The surface this antibody Fv covers is mostly helical: a loop leads into a stretch of hydrophobic and charged side chains, with a more polar helical patch alongside. It belongs to a UPF0033 domain-containing protein from Synechococcales.

The target sequence: MSASWADGNPDAQLDLRGIACPLNFIRTKLALERLVPGQILQVDLDRGEPQQQVTQGLESAGHGVTCCDHPEQQGAVRLQVRCHGG

The starting design: VH: EVKLVESGGGLVKPGGSLKLSCAASGFTISDYFMSWVRQTPEKRLEWVATIIAYVGATYSLDSVKGRFTFFRDNARNTLYLQMSSLRSEDTAMYFCSRDGRATLLGYWGQGTLVTVSS VL: DVLMTQTPLSLPVGLGDQASISCRSSQSFDYDDDDDVLEWYLQKPGQSPKLLIYKAYKRDSGVPDRFSGSGSGTDFTLKISRVEAEDLGVYYCFQIGDGTSTFGGGTKLEIK

Modelled complex:
């Protein structure tokens, strides 16, 4: 059983481990532009500042964000981002 | 409406200091990535720095590290650029900018002119 | 360090002509080709720069469809299919980088 932290597969995936701000945040926003409200973007990020900044920025924009430990890497996290559409 | 107004530019001698301000309205400055961009007399644009949302960490050109300090005053909703050890190469129109929906430099102020000359 | 080489530096055209501006990056930050983080800006005389194109090809709101962007990786092009007087100014490409971001040197679009 792969580590699905939600009850389904995401609609898109984005691996941003090793990518610093602001590029990681801009790429997340670009990926969300392709999604409609209610769709899920999975985002892998470095733990710490990248995680905090991207999570807070997305929540401020109205997206739903859930965070779990990355299934394969202790220094990383996996976000599930529910697209707000706005 | 998003509005950015730069100020504090002027004439300074090489080695001098100057503090620029960017007064923001229509949004909370700490919620967005804020950037400084400068335009030289030759009309080249240079990205100078981005101050990231919430934490406020700064990414900047190597050539300004140690000479320019970037910070926000959230209570005044204002972004600052403290410049020191100014060189003739720092002569430029300085713009501040806020990120857009999927862009880094989505909104721009009018700029403030810094002239570094003997 | 990323270099953005923009050509030509000056582009004289007649009204109604096509114009083509090239931007080449010394390094790609393209981790997914569909998400090239390359933007085009126009600075009209006396104004601040304004966004035209993001994501290499997508027009910003209100930008006429005579502007089109293309390319990926390290090579990008902005085309204007029929130049109008309001298109005059300096065009810049901009790449958002990992930690630093870089403008091209600019292309001045001028009539005659």
């Amino acid at each position: 059983m792969s580590a699905s932290w939600a009850d389904g597969n995401p609609d898109a995936q984005l691996d941003l481990r090793g990518i610093a701000c602001p590029l990681n945040f801009i790429r997340t926003k670009l990926a969300l532009e392709r999604l409609v409200p209610g769709q899920i973007l999975q985002v892998d990020l470095d733990r710490g500042e990248p995680q905090q900044q991207v999570t807070q920025g997305l929540e401020s924009a109205g997206h739903g964000v859930t965070c779990c430990d990355h299934p394969e890497q202790q220094g990383a996290v996996r976000l599930q981002v529910r697209c707000h559409g706005g | 409406e998003v509005k950015l107004v730069e100020s504090g530019g002027g004439l300074v001698k090489p080695g001098g200091s100057l503090k620029l301000s960017c007064a923001a309205s229509g949004f909370t400055i700490s919620d967005y990535f804020m950037s400084w961009v400068r335009q030289t007399p030759e009309k080249r644009l240079e990205w100078v720095a981005t101050i990231i949302a919430y934490v406020g960490a700064t990414y900047s050109l190597d050539s300004v590290k140690g000479r320019f300090t970037f910070f926000r005053d959230n209570a005044r909703n204002t972004l600052y650029l403290q410049m020191s050890s100014l060189r003739s190469e720092d002569t430029a129109m300085y713009f501040c900018s806020r990120d857009g929906r999927a862009t880094l430099l989505g909104y721009w102020g009018q700029g403030t002119l810094v002239t570094v000359s003997s | 360090d990323v270099l953005m080489t923009q050509t030509p530096l000056s582009l004289p055209v007649g009204l109604g002509d096509q114009a083509s501006i090239s931007c080449r990056s010394s390094q790609s930050f393209d981790y997914d080709d569909d998400d090239d983080v390359l933007e085009w800006y126009l600075q009209k005389p006396g104004q601040s720069p304004k966004l035209l194109i993001y994501k290499a090809y997508k027009r910003d709101s209100g930008v006429p469809d005579r502007f089109s962007g293309s390319g990926s990786g390290t090579d990008f092009t902005l085309k204007i299919s029929r130049v109008e007087a309001e298109d005059l100014g300096v065009y810049y490409c901009f790449q958002i980088g990992d930690g630093t971001s870089t403008f091209g040197g600019g292309t001045k679009l001028e009539i005659k």

Every structure and binding effect here comes from computational prediction, with nothing measured. Numbering runs sequentially along each chain. Binder residues carry VH or VL, and unprefixed residues are the target's. Each variant is compared with the parent sequence, the best design up to that point.

We begin with VH F33Y, and predicted affinity is essentially unchanged. Either ring, in CDR-H1, rests against P22 and F25, so the added hydroxyl seems to offer little. VH R101 gains a salt bridge to E33, but the parent sequence stays.

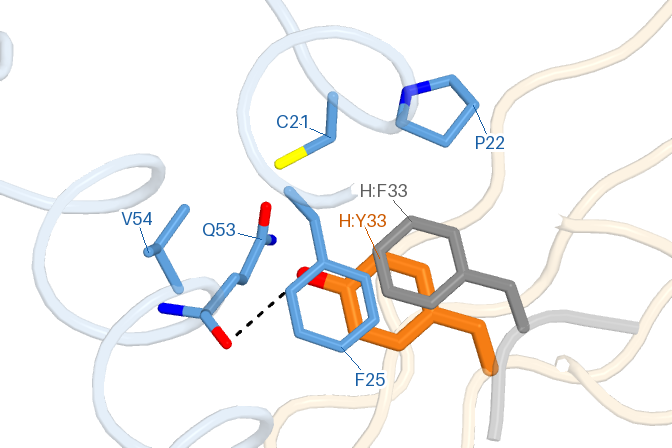
VH F33Y near P22 and F25, with the old side chain gray, the new one orange and target residues blue. Each close-up shows one of several predicted models, with close polar atoms joined by dashes; the discussion ignores those that don't recur across predictions.

With VH D99E/VL D98E, predicted affinity increases. Both mutations, in the third CDRs, lengthen an acidic side chain by one carbon. VH E99 keeps the salt bridge to K29 and now reaches F25. VL E98 keeps the hydrogen bond to the A20 backbone and lies along I19, A20 and L23. Nearby, VL G97 gains a backbone hydrogen bond with L23. Extra reach plausibly adds packing while preserving the polar anchors, though we cannot divide the credit. Both mutations enter the parent sequence.

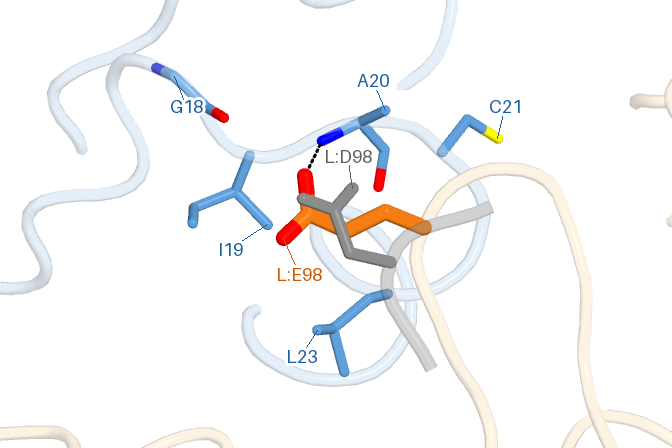
VL D98E beside I19, A20 and L23.

VH V55K scores above the parent sequence and is carried forward. Valine and lysine alike only graze Q56 from CDR-H2, so the contacts do not explain the gain.

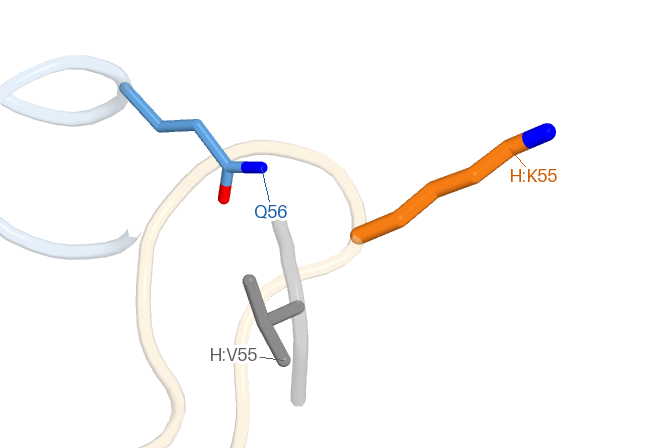
VH V55K and Q56.

On this background, VH F33Y leaves predicted affinity about level. The tyrosine keeps F25, adds P22 and hydrogen-bonds to the Q53 backbone. That bond may merely repay the cost of taking a hydroxyl out of water, and the phenylalanine stays.

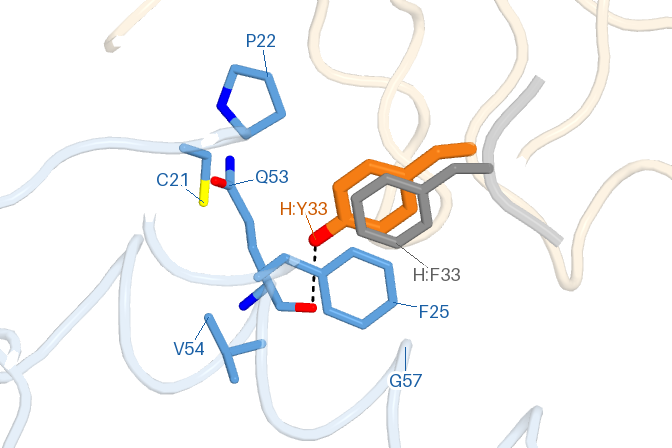
VH F33Y among P22, F25 and Q53.

Next comes VH L104V, and predicted affinity decreases sharply. This CDR-H3 leucine sits against P22. Valine touches both P22 and I26, yet contacts are lost between VH A102 and K29 and between VL F29 and L23. A shorter side chain, branched close to the backbone, may unsettle the surrounding loops, although those losses hardly account for so large a drop.

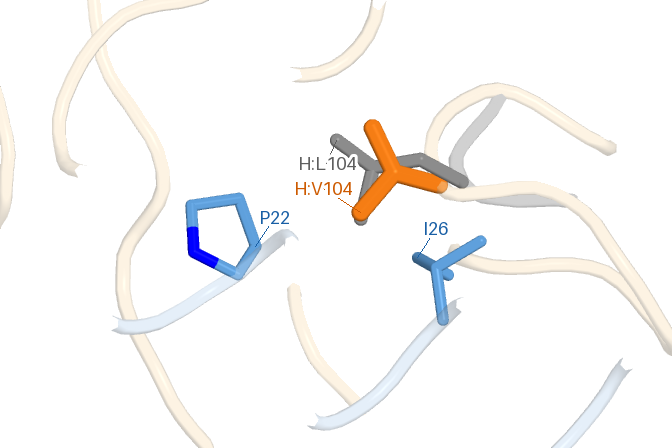
VH L104V with P22 and I26.

VH D31S scores about level with the parent sequence and is not kept. Either residue just brushes S60 from CDR-H1, suggesting that the charge here matters little.

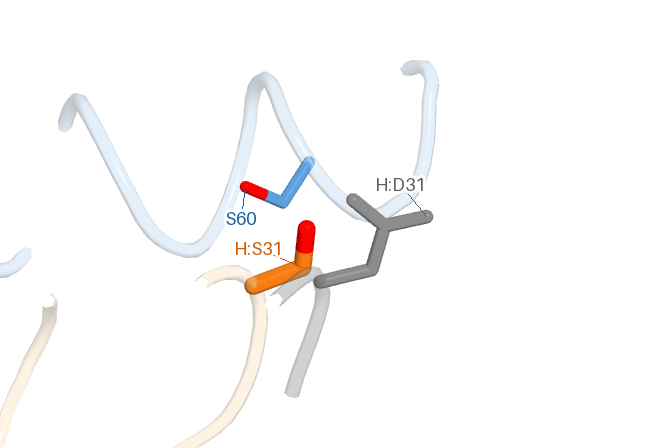
VH D31S next to S60.

For VH F33Y/A57T, predicted affinity holds steady. The tyrosine again bonds to the Q53 backbone, while the CDR-H2 threonine only skims Q53. VH Y59 gains a hydrogen bond to Q53, but VL K58 loses its salt bridge to E33. Gains and losses may cancel, and neither mutation is retained.

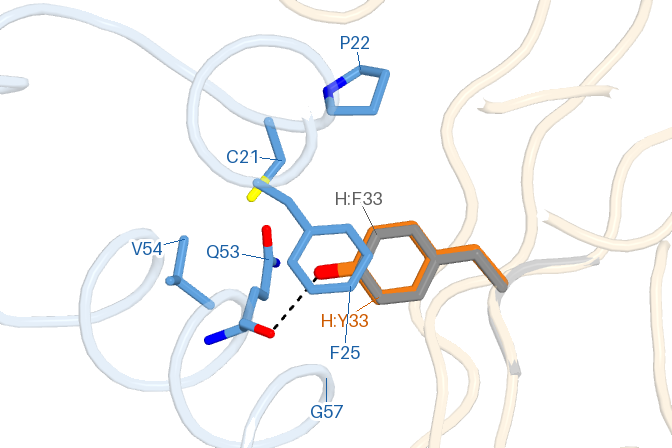
VH F33Y near F25 and Q53.

VH Y59M also makes no real difference to predicted affinity. The CDR-H2 tyrosine touches C21, and methionine covers both C21 and P22, so a flexible nonpolar chain apparently substitutes for the ring. The E33 salt bridge passes from VL K58 to VL K55. We keep the parent sequence.

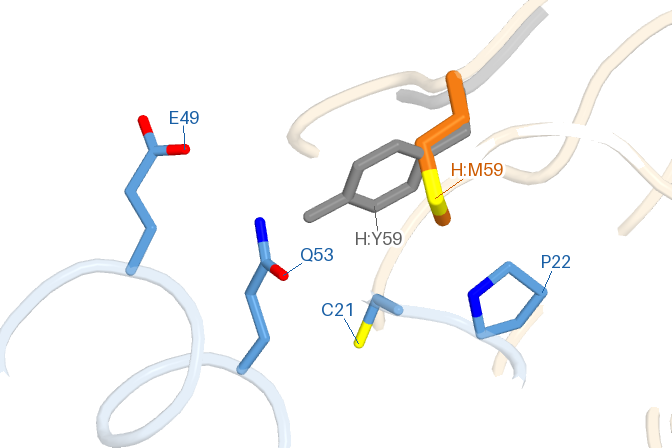
VH Y59M with C21, P22 and Q53.

VH D31S/VL S101G scores below the parent sequence. VH S31 makes a backbone hydrogen bond to S60, while VL G101, in CDR-L3, gives up the serine's faint contact with P22. VL I96 also leaves P22, and VL F29 leaves L23. Since VH D31S alone was neutral, suspicion falls on the glycine, which could loosen its loop.

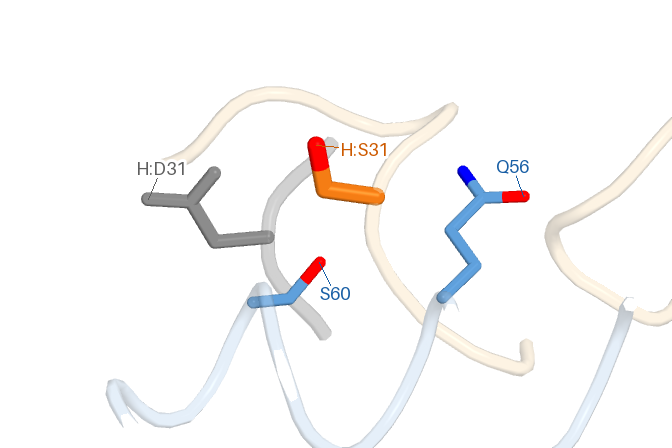
VH D31S near Q56 and S60.

Under VH A57I/VL V37F, predicted affinity decreases steeply. The isoleucine now presses against E49. In CDR-L1, the valine already meets L23, R27 and L30, and phenylalanine adds I26. A large ring could crowd that patch, or a hydrocarbon could shield the E49 charge from water, but this pair cannot tell us which, if either, is responsible.

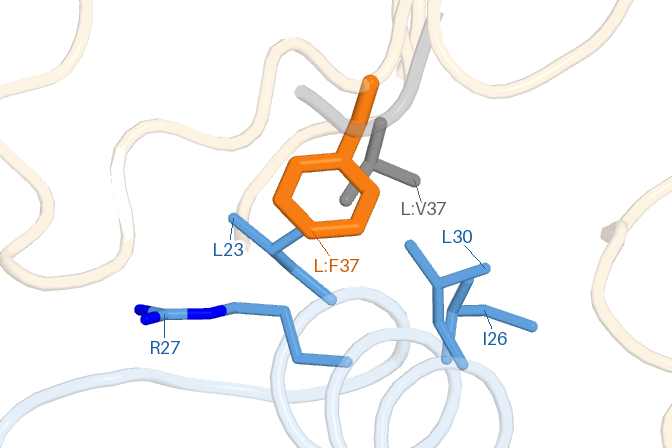
VL V37F against L23, I26, R27 and L30.

VH I52V increases predicted affinity. Both residues contact Q53 from CDR-H2, and the visible changes are in the neighbors: VH Y59 now lies against Q53 and hydrogen-bonds to it, and VH F33 reaches C21. Removing one carbon may let those rings settle closer. The valine joins the parent sequence.

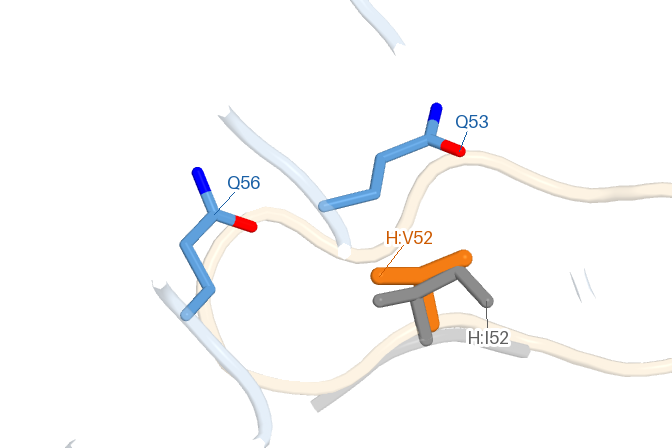
VH I52V by Q53 and Q56.

With VH Y54I/VL E98T, predicted affinity decreases. The CDR-H2 isoleucine keeps Q56 and adds Q52. The threonine still touches I19 and L23 but loses A20, including the backbone hydrogen bond, and VH Y59 switches from Q53 to E49. Threonine is probably too short to replace glutamate, though either mutation could contribute.

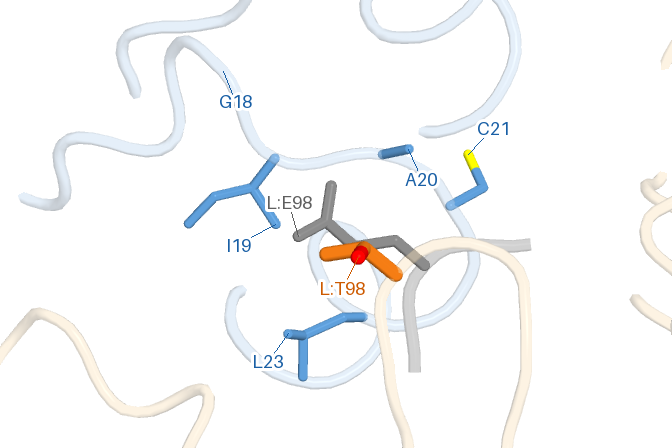
VL E98T beside I19, A20 and L23.

VH D31E/F33Y scores below the parent sequence. The glutamate trades packing against S60 for a backbone hydrogen bond, and the tyrosine bonds to the Q53 backbone but loses C21. VH F33Y was neutral on earlier backgrounds, so the cost could come from the glutamate, the combination, or a changed fit beside VH V52.

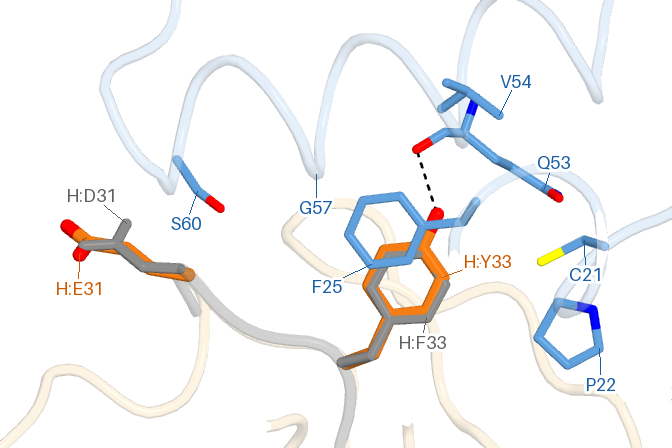
VH D31E/F33Y with C21, F25, Q53 and S60.

For VL Y31H, predicted affinity stays about the same. The CDR-L1 tyrosine spans I19 and R27, whereas the smaller histidine keeps only I19. VL D34 forms a salt bridge to R27 and VL F29 a backbone hydrogen bond, which may compensate. The tyrosine stays.

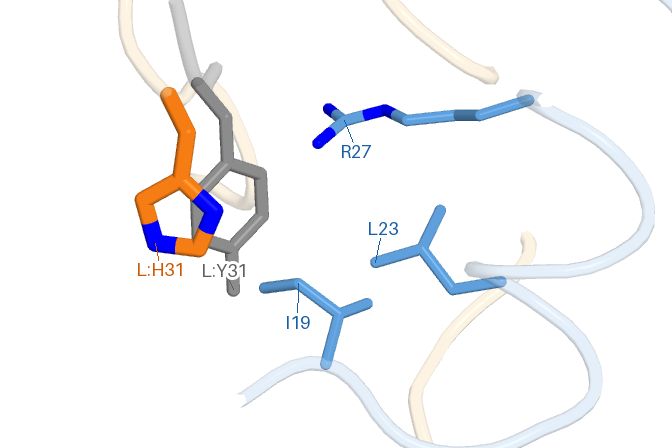
VL Y31H near I19 and R27.

VL G97A decreases predicted affinity. The glycine's backbone hydrogen bond with L23 disappears, leaving alanine in only glancing contact with P22 and L23. VL E98 also loses its packing against A20. CDR-L3 seems to approach so closely here that even a methyl group interferes.

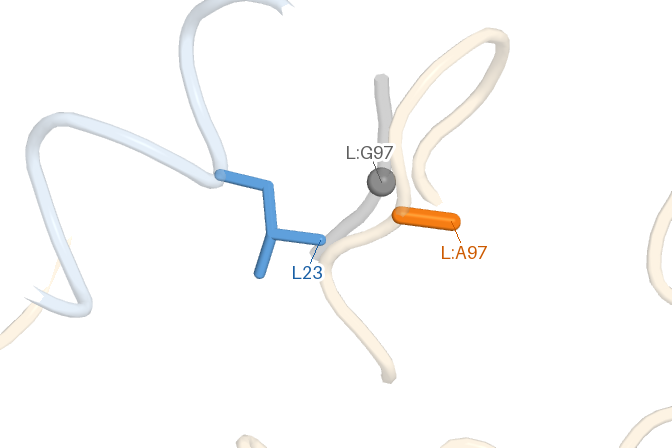
VL G97A and L23.

VL S101G on its own scores below the parent sequence. The slight contact with P22 goes, along with the bond between VL G97 and L23 and the contact between VH F33 and C21. As in the earlier pair, this suggests that serine supports the shape of CDR-L3.

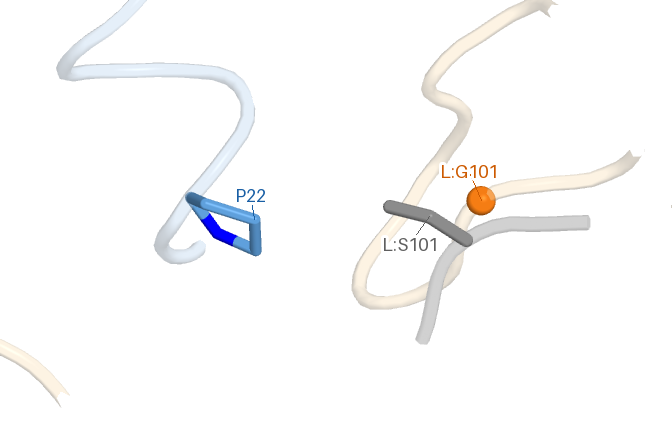
VL S101G and P22.

With VH A53V/VL S101D, predicted affinity decreases markedly. The CDR-H2 alanine lightly touches Q56, G57 and S60, while valine bears on Q56. VH Y54 gains a backbone hydrogen bond to Q53, but VH Y59 loses Q53 and VH F33 shifts from C21 to P22. The aspartate, like the serine, only grazes P22. Added bulk in CDR-H2 or a charge beside the proline could be responsible, and we cannot separate them.

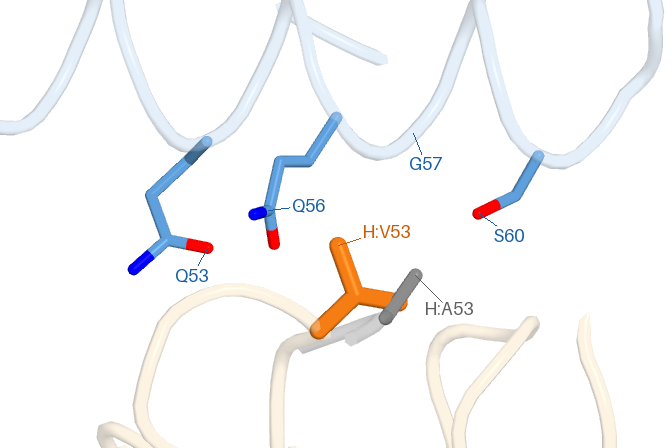
VH A53V near Q53, Q56, G57 and S60.

The best design overall carries VH I52V/V55K/D99E and VL D98E. It scores far above the starting design, with a confidently predicted interface.

Its sequence: VH: EVKLVESGGGLVKPGGSLKLSCAASGFTISDYFMSWVRQTPEKRLEWVATIVAYKGATYSLDSVKGRFTFFRDNARNTLYLQMSSLRSEDTAMYFCSREGRATLLGYWGQGTLVTVSS VL: DVLMTQTPLSLPVGLGDQASISCRSSQSFDYDDDDDVLEWYLQKPGQSPKLLIYKAYKRDSGVPDRFSGSGSGTDFTLKISRVEAEDLGVYYCFQIGEGTSTFGGGTKLEIK

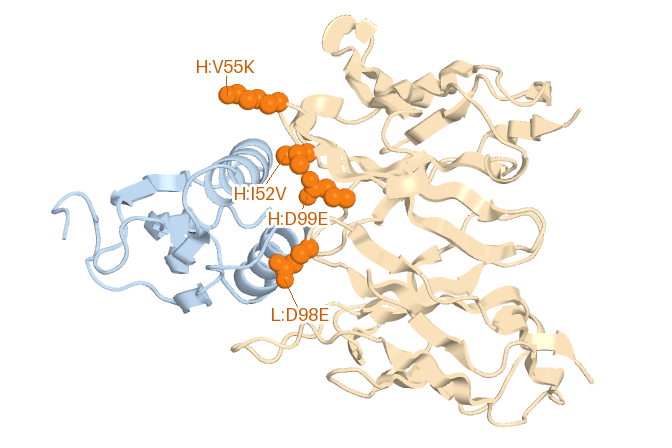
The final complex, with the target pale blue, the binder pale orange and side chains that differ from the start as orange spheres.

So what does this target want? The predictions favor nonpolar side chains of the right size over C21, P22, L23, F25, I26 and L30: phenylalanine at VH 33, leucine at VH 104, valine at VL 37 and isoleucine at VL 96. Around them, they favor glutamates at VH 99 and VL 98, supported as a pair, which reach K29 and the A20 backbone while covering nearby hydrophobic surface. The model also pairs R27 with VL D33, and E33 with VL Y54 and VL K58.

In CDR-L3, the predictions favor glycine at VL 97 for a close backbone approach to L23, and serine at VL 101. On the polar patch, they favor valine at VH 52, with VH Y59 meeting Q53, and lysine at VH 55 for reasons that remain unclear.

The changes to avoid are valine at VH 104, alanine at VL 97 and glycine at VL 101. Added bulk at VH 53, VH 57 or VL 37 and charge at VL 101 also deserve caution, though the evidence comes only from paired mutations. Throughout, an extra contact or hydrogen bond is no guarantee of higher predicted affinity, and what happens to the neighboring residues often appears to matter as much.